Researcher: The target is a ribosomal protein eL8/eL30/eS12/Gadd45 domain-containing protein from Heterotrichida.

Target sequence: MVDEPHKKKKSEEQPFRSPIADPFAESSLSKKIVKVTSKFSEGGLAKRGVKEVVKALKKKKRGIVILAGDITPIELVAHIPVICENNGNPYIYVKTKDYLGTASLSKRPTTVFMLSRPPKAHDLKDAYDELYEEISNINPYLQDK

Starting minibinder: SKAIIRYFFRLIKRVPERYRQKIKDVIEKYANGELSEDETIRKLEDLAQTADNLTREILMVMIRVLREQQ

A model of the two together, with the target as the first chain:
Amino acid sequence: MVDEPHKKKKSEEQPFRSPIADPFAESSLSKKIVKVTSKFSEGGLAKRGVKEVVKALKKKKRGIVILAGDITPIELVAHIPVICENNGNPYIYVKTKDYLGTASLSKRPTTVFMLSRPPKAHDLKDAYDELYEEISNINPYLQDK
Amino acid sequence: SKAIIRYFFRLIKRVPERYRQKIKDVIEKYANGELSEDETIRKLEDLAQTADNLTREILMVMIRVLREQQ
Repeated sequence: MVDEPHKKKKSEEQPFRSPIADPFAESSLSKKIVKVTSKFSEGGLAKRGVKEVVKALKKKKRGIVILAGDITPIELVAHIPVICENNGNPYIYVKTKDYLGTASLSKRPTTVFMLSRPPKAHDLKDAYDELYEEISNINPYLQDK
Repeated sequence: SKAIIRYFFRLIKRVPERYRQKIKDVIEKYANGELSEDETIRKLEDLAQTADNLTREILMVMIRVLREQQ
């Protein structure tokens, strides 16, 4: 009754990527970003979502900003890179909101995280400083460049 | 304001060449103070009406950035 043979080849499933998702983290760096972001989320040092991140950036809070590269409409988060460049906050895109969401406790899709700068004595300070430097070196648009 | 202008000139490079000079002219006038923010938004909206999909998306990015700096 149901046995229509078909060669269902998976259609080319090209995940959407914003044309403004620049700079973009390659696979190895993306894995490191999600791992560190998960530790920050567990430690209460991550801000999640456009409203909280923009609020912190407008108050000139220091941190690393991570954006999803598949957000539609593309202008939804487009002001965040500009604020980051003006403030000197490093930022970078990762492939999808689902991927970035794996760093949250809820595993929900996440458009943006901000990793707050930890106090000097904090266990996560070294991981923060390392990631900060790596993203700053990759991101050619920061003000000090 | 200077971060906005640098960002916009980067975005223009992503647009098909046939649109670049028109957008560049608007952004330069904004940067020079010849256009207000609202006038700039209206001119970018006008360009978006006849643009291809990619160019329209980029113009909407510029408009959003201008509106958010308030």

Modeller: Nothing here is measured in a lab; all structures and outcomes are computed predictions.

Researcher: Does Y7R+R10D leave binding unchanged?

Modeller: No, predicted binding drops sharply. In the starting binder's first helix, Tyr7 rests against target Val82, while Arg10 forms a salt bridge with target Glu85 and touches Tyr141. The variant has no reliable modelled placement. Aspartate may repel Glu85, and arginine may suit the nonpolar valine poorly, but the effects can't be separated.

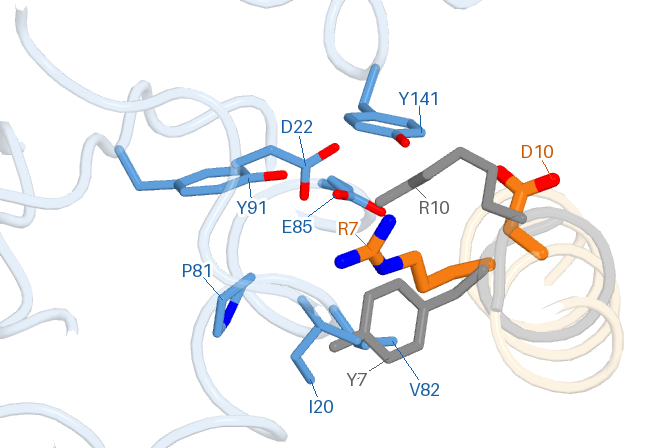
Y7R+R10D near target Val82, Glu85 and Tyr141, with old side chains gray, new ones orange and target residues blue. Dashes in these pictures mark polar contacts in a single prediction; the discussion ignores those that don't recur across predictions.

Researcher: I'd welcome your opinion on whether R10M+E68L pushes affinity up or down.

Modeller: Far down, in the prediction. Methionine keeps much of binder Arg10's length but lacks the charge to pair with target Glu85. Leucine replaces Glu68, which meets target His79 from the binder's fourth helix. The complex is too uncertain to show new contacts, and either mutation could be responsible.

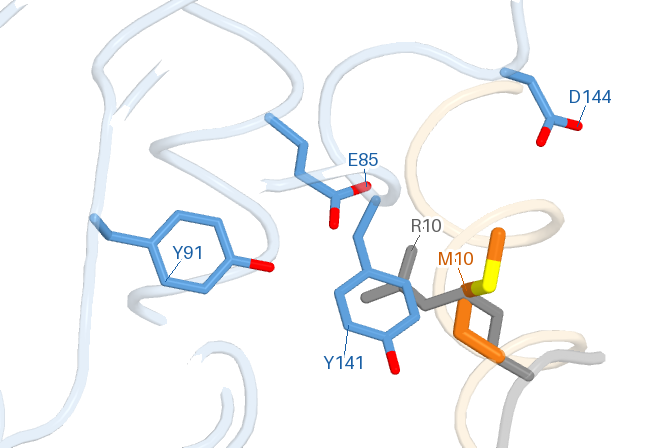
R10M beside target Glu85, Tyr91 and Tyr141.

Researcher: If we swap in Y7A+R10V, does the binder hold on any differently?

Modeller: Yes, it is predicted to lose much of its hold, with no dependable docking. Both side chains shrink, presumably giving up the ring against target Val82 and the salt bridge to Glu85. The starting design remains the running best.

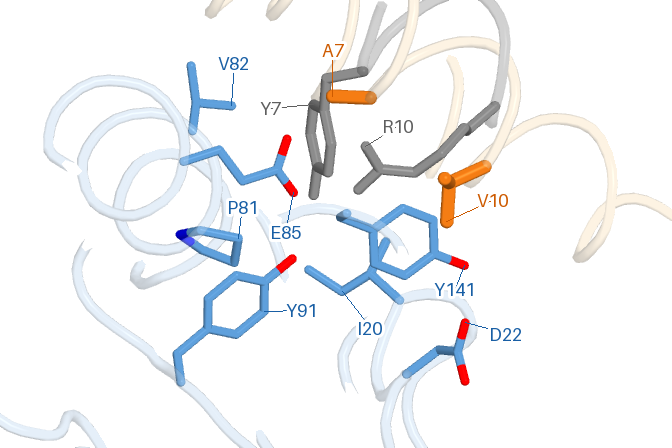
Y7A+R10V with target Val82, Glu85 and Tyr141.

Researcher: Does V61M+E68A leave binding as it is?

Modeller: No, computed binding falls a long way. Binder Val61 sits in the fourth helix among target Ile20, Ile74, Glu75 and Ala78. Methionine keeps these neighbours, and Ala68 still meets target His79. Elsewhere, binder Tyr7 gains target Pro81 and Val65 gains Ala78, but Leu11 loses Ile20 and Leu54 loses Pro19. The longer methionine may shift the binder off that loop, though it isn't tested alone.

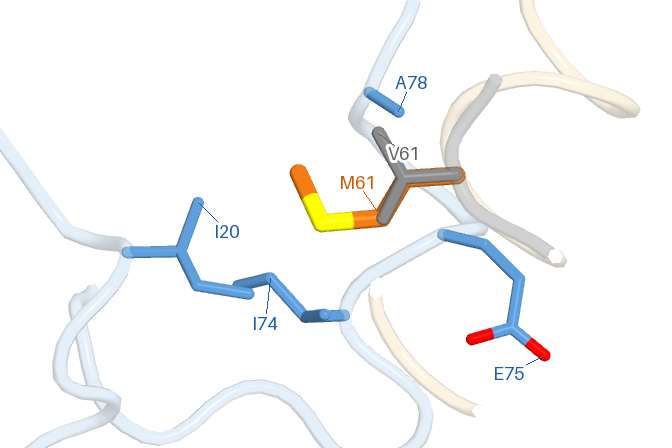
V61M among target Ile20, Ile74, Glu75 and Ala78.

Researcher: Would you say E57V pushes affinity up or down?

Modeller: Predicted affinity goes steeply down. Binder Glu57, in the fourth helix, lies against target Ile74, which valine only grazes. A new hydrogen bond from binder Arg64 to the backbone of target Glu75 doesn't compensate. Valine is probably too short here, and its branching also makes it a poorer helix former.

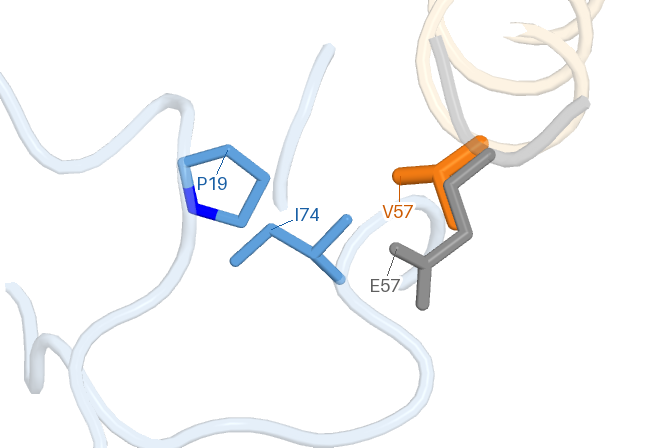
E57V near target Pro19 and Ile74.

Researcher: With I4M+Q69A swapped in, does the binder hold on differently?

Modeller: Yes, it is predicted to hold on better, and this becomes the running best. Binder residue 4, in the first helix, only brushes target Val82 before and after. Residue 69, in the tail, makes no lasting target contact in either form. Binder Val65 does gain target Ala78, suggesting a closer fit, but neither mutation can take the credit alone.

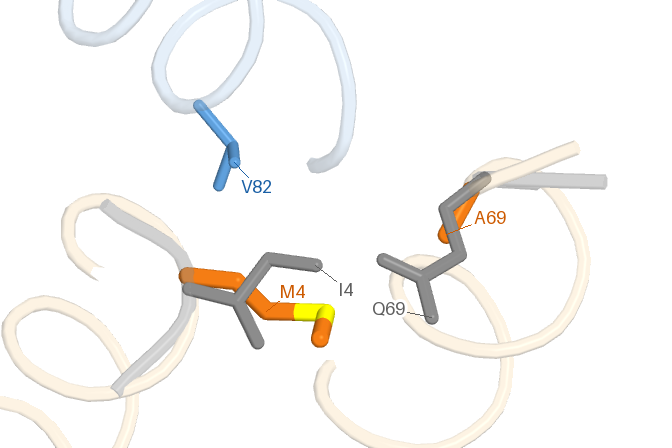
I4M+Q69A, with target Val82.

Researcher: Does N53Q+E57R leave binding unchanged?

Modeller: Yes, about unchanged in the prediction, so neither is kept. Binder residue 53 stays off the target. Arg57 preserves the contact with target Ile74 and adds a salt bridge to Glu75. Binder Glu68 also gains a backbone hydrogen bond with target Lys58, and Ala69 meets His79 and Val82, all without net benefit. Since glutamate and arginine both serve at 57 and valine doesn't, reach seems to matter more than charge.

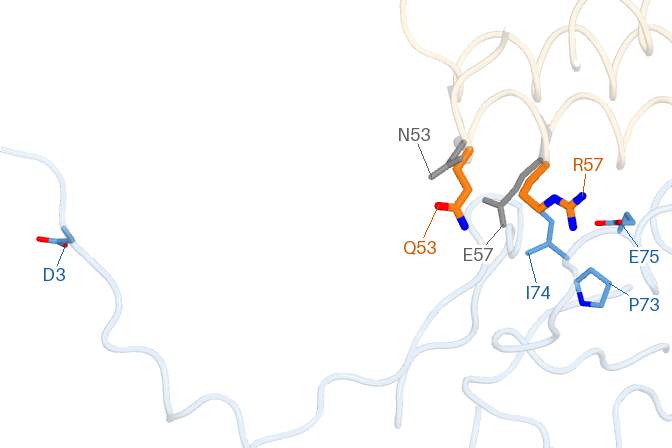
N53Q+E57R near target Pro73, Ile74 and Glu75.

Researcher: What is your view of Y30F: affinity up or down?

Modeller: Neither, it seems; predicted affinity is about the same. Binder residue 30 lies in the second helix, away from the interface, so removing its hydroxyl costs no target contact. The running best keeps tyrosine.

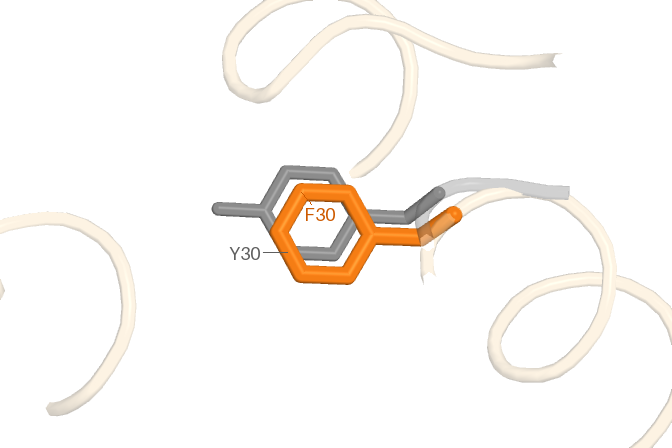
Y30F, with no target residue close enough to draw.

Researcher: If we swap in Y7P+V61Q, does the hold change?

Modeller: Yes, the modelled hold is far weaker, and the binder's position becomes uncertain. Proline removes the ring against target Val82 and may disrupt the first helix. Glutamine puts a polar amide where binder Val61 nestles against target Ile20, Ile74 and Ala78. Either could be damaging.

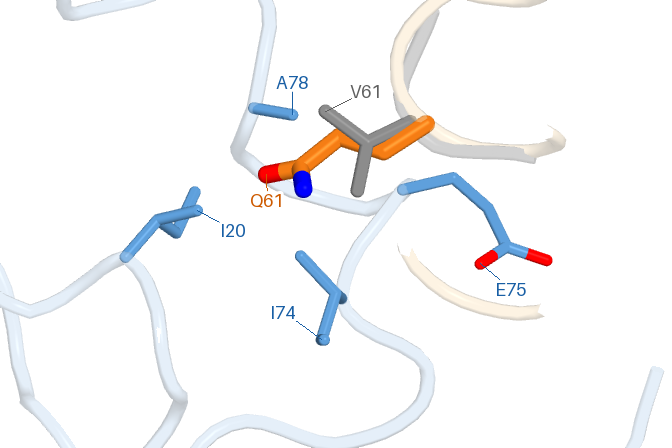
V61Q among target Ile20, Ile74, Glu75 and Ala78.

Researcher: Does R10K+R64Y leave binding unchanged?

Modeller: No, predicted binding goes down heavily, leaving no trustworthy arrangement to inspect. Lysine keeps binder Arg10's charge but may not reproduce its fit against target Glu85 and Tyr141. In the running best, Arg64 of the fourth helix lies along target Glu75 and hydrogen bonds to Leu76's backbone, which a rigid tyrosine may be unable to copy.

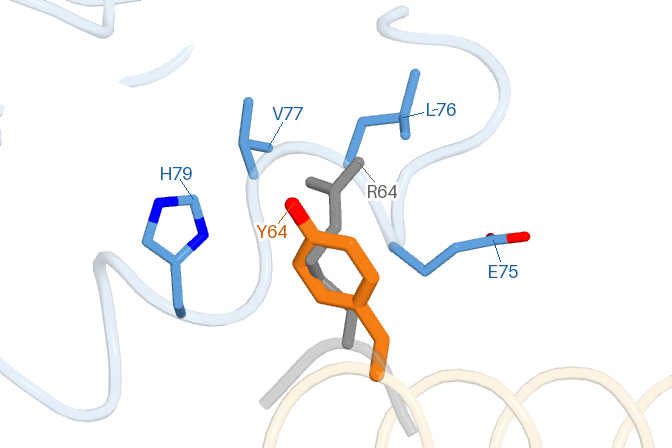
R64Y beside target Glu75, Leu76 and His79.

Researcher: I'd welcome your opinion on which way R14K+M60R moves affinity.

Modeller: Up, by the prediction, and both mutations join the running best. In the binder's first helix, Lys14 keeps arginine's hydrogen bond to the backbone of target Pro19 and also nestles against that residue. In the fourth, Arg60 touches target Glu75 as methionine does. Its positive charge may suit that acidic neighbour, although no salt bridge appears, and the gain belongs to the pair.

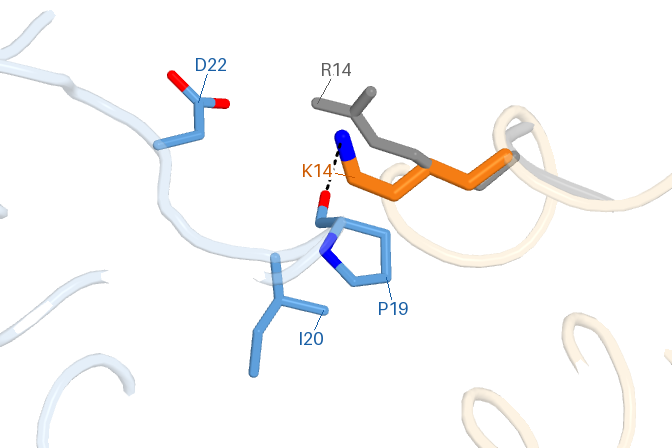
R14K near target Pro19, Ile20 and Asp22.

Researcher: Does the binder hold on any differently with K14R+I58V?

Modeller: Yes, it is predicted to lose hold. Arg14 keeps the contacts with target Pro19 and adds a salt bridge to Asp22. Binder residue 58, in the fourth helix, goes from skimming target Pro19 and Ile20 to resting on Ile20. Binder Tyr7 and Glu57 gain hydrogen bonds too, but Val61 loses target Ile20 and Ile74, and Arg64 stops lying against Glu75. That central packing may be worth more than the added polar contacts.

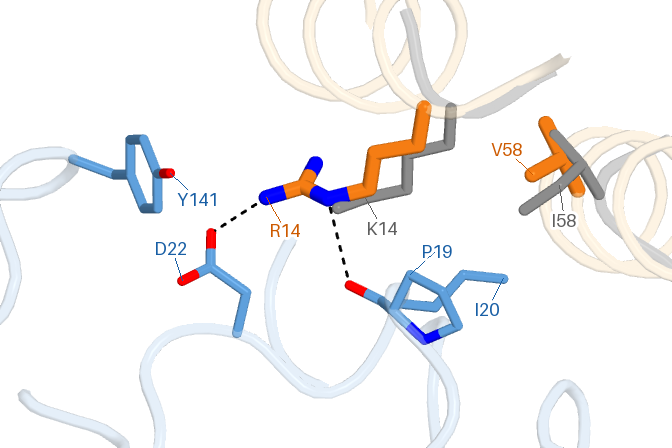
K14R+I58V with target Pro19, Ile20 and Asp22.

Researcher: Does A3S+L54I leave binding where it is?

Modeller: No, computed binding goes down. Near the start of the binder's first helix, Ser3 keeps alanine's contact with target Glu85 and adds Asn86. In the fourth, Ile54 meets target Pro19 as leucine does, while Arg60 loses Glu75. Both new residues favor helices less than the old ones, which might contribute.

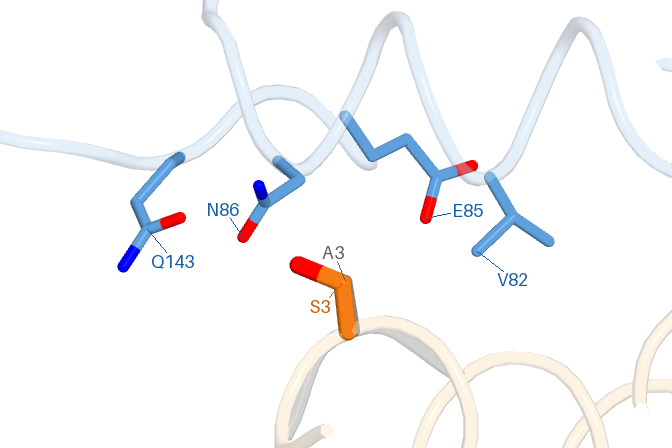
A3S near target Val82, Glu85 and Asn86.

Researcher: In your opinion, does L44F push affinity up or down?

Modeller: Predicted affinity goes up, making this the running best. Binder residue 44, in the third helix, has no stable contact with the target as either leucine or phenylalanine, so contacts don't explain the gain. The larger ring might fill out the binder's own core and steady its helices.

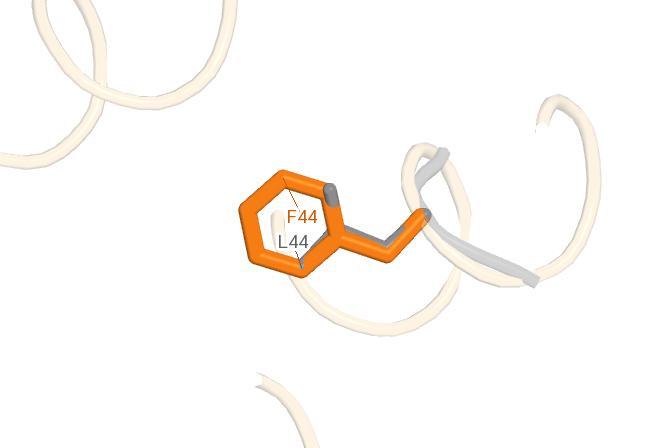
L44F, with no target residue near enough to show.

Researcher: If we swap in A3Q+R60Y, is the hold any different?

Modeller: Yes, the modelled hold weakens. Binder Gln3 touches target Glu85 and Asn86, as Ala3 does in the running best, and Tyr60 still meets target Glu75. The contacts offer no explanation, though crowding at 3 or the lost positive charge at 60 is plausible.

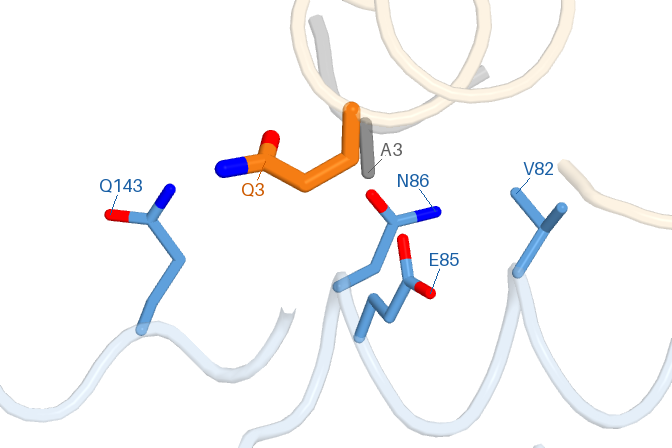
A3Q beside target Val82, Glu85 and Asn86.

Researcher: Does S1L+A69H leave binding unchanged?

Modeller: No, predicted binding falls greatly. At the binder's first position, serine's faint touch on target Asn86 disappears. In the running best, Ala69 tucks against target His79 and Val82, whereas histidine settles against neither. Binder Arg64 also loses its hydrogen bond to target Leu76. Histidine may be too bulky for that spot, though the mutations aren't separated.

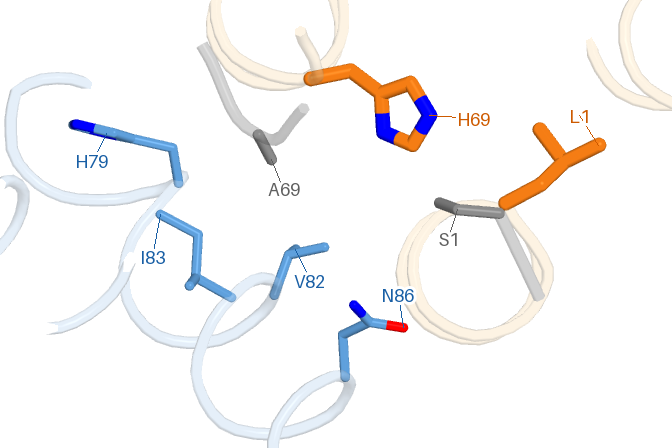
S1L+A69H with target His79, Val82 and Asn86.

Researcher: I'd welcome your view on whether R64Q sends affinity up or down.

Modeller: A long way down, as predicted. Binder Gln64 still touches target Glu75 but lacks the hydrogen bond to Leu76's backbone. Binder Arg60 loses target Glu75, Val61 loses Ile74 and Val65 loses Ala78, while Glu57 gains Ile20 and Val65 gains His79. This single mutation suggests that arginine's reach and charged, hydrogen-donating tip help seat the fourth helix, consistent with the loss in the Tyr64 variant.

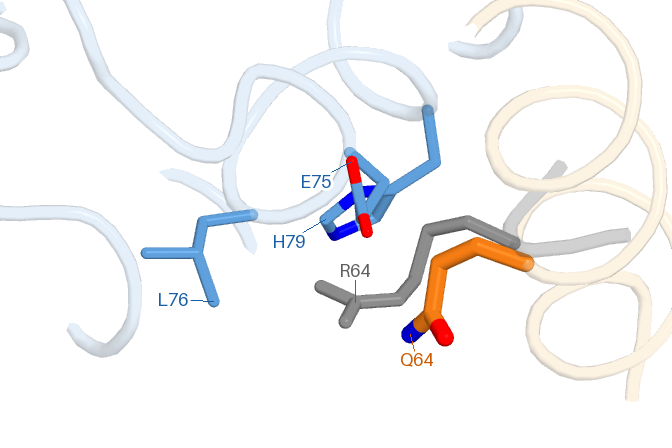
R64Q near target Glu75, Leu76 and His79.

Researcher: Which design is best overall?

Modeller: The one carrying I4M+R14K+L44F+M60R+Q69A, which has a confidently modelled interface and is predicted to bind far better than the start.

Final sequence: SKAMIRYFFRLIKKVPERYRQKIKDVIEKYANGELSEDETIRKFEDLAQTADNLTREILRVMIRVLREAQ

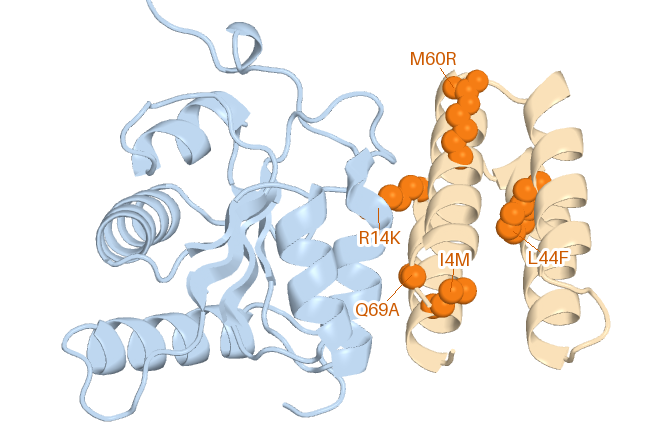
The whole final complex, with the target pale blue, the binder pale orange and side chains that differ from the start as orange spheres.

Researcher: What does this target want from a binder?

Modeller: The predictions favor a close fit from the binder's first and fourth helices. In the fourth, they favor compact, nonpolar Val61 against target Ile20, Ile74 and Ala78, with Leu54 on Pro19 and Val65 on Ala78 and Val82. Around these, they favor long side chains: one at 57 reaching target Ile74, Arg60 beside Glu75, and Arg64 bonding to Leu76's backbone. Binder Glu68 and a small Ala69 cover target His79.

In the first helix, they favor small Ala3, aromatic Tyr7 on target Val82, Arg10 paired with Glu85, Leu11 on Ile20 and Lys14 at Pro19. Away from the interface, binder Phe44 helps.

The clearest things to avoid are valine at 57 and glutamine at 64, each costly alone. Replacing binder Tyr7, Arg10 or Val61, or putting histidine at 69, also goes with large predicted losses, though only in paired mutations. Extra salt bridges bring no predicted gain in the variants that add them, so preserving the central packing looks the better priority.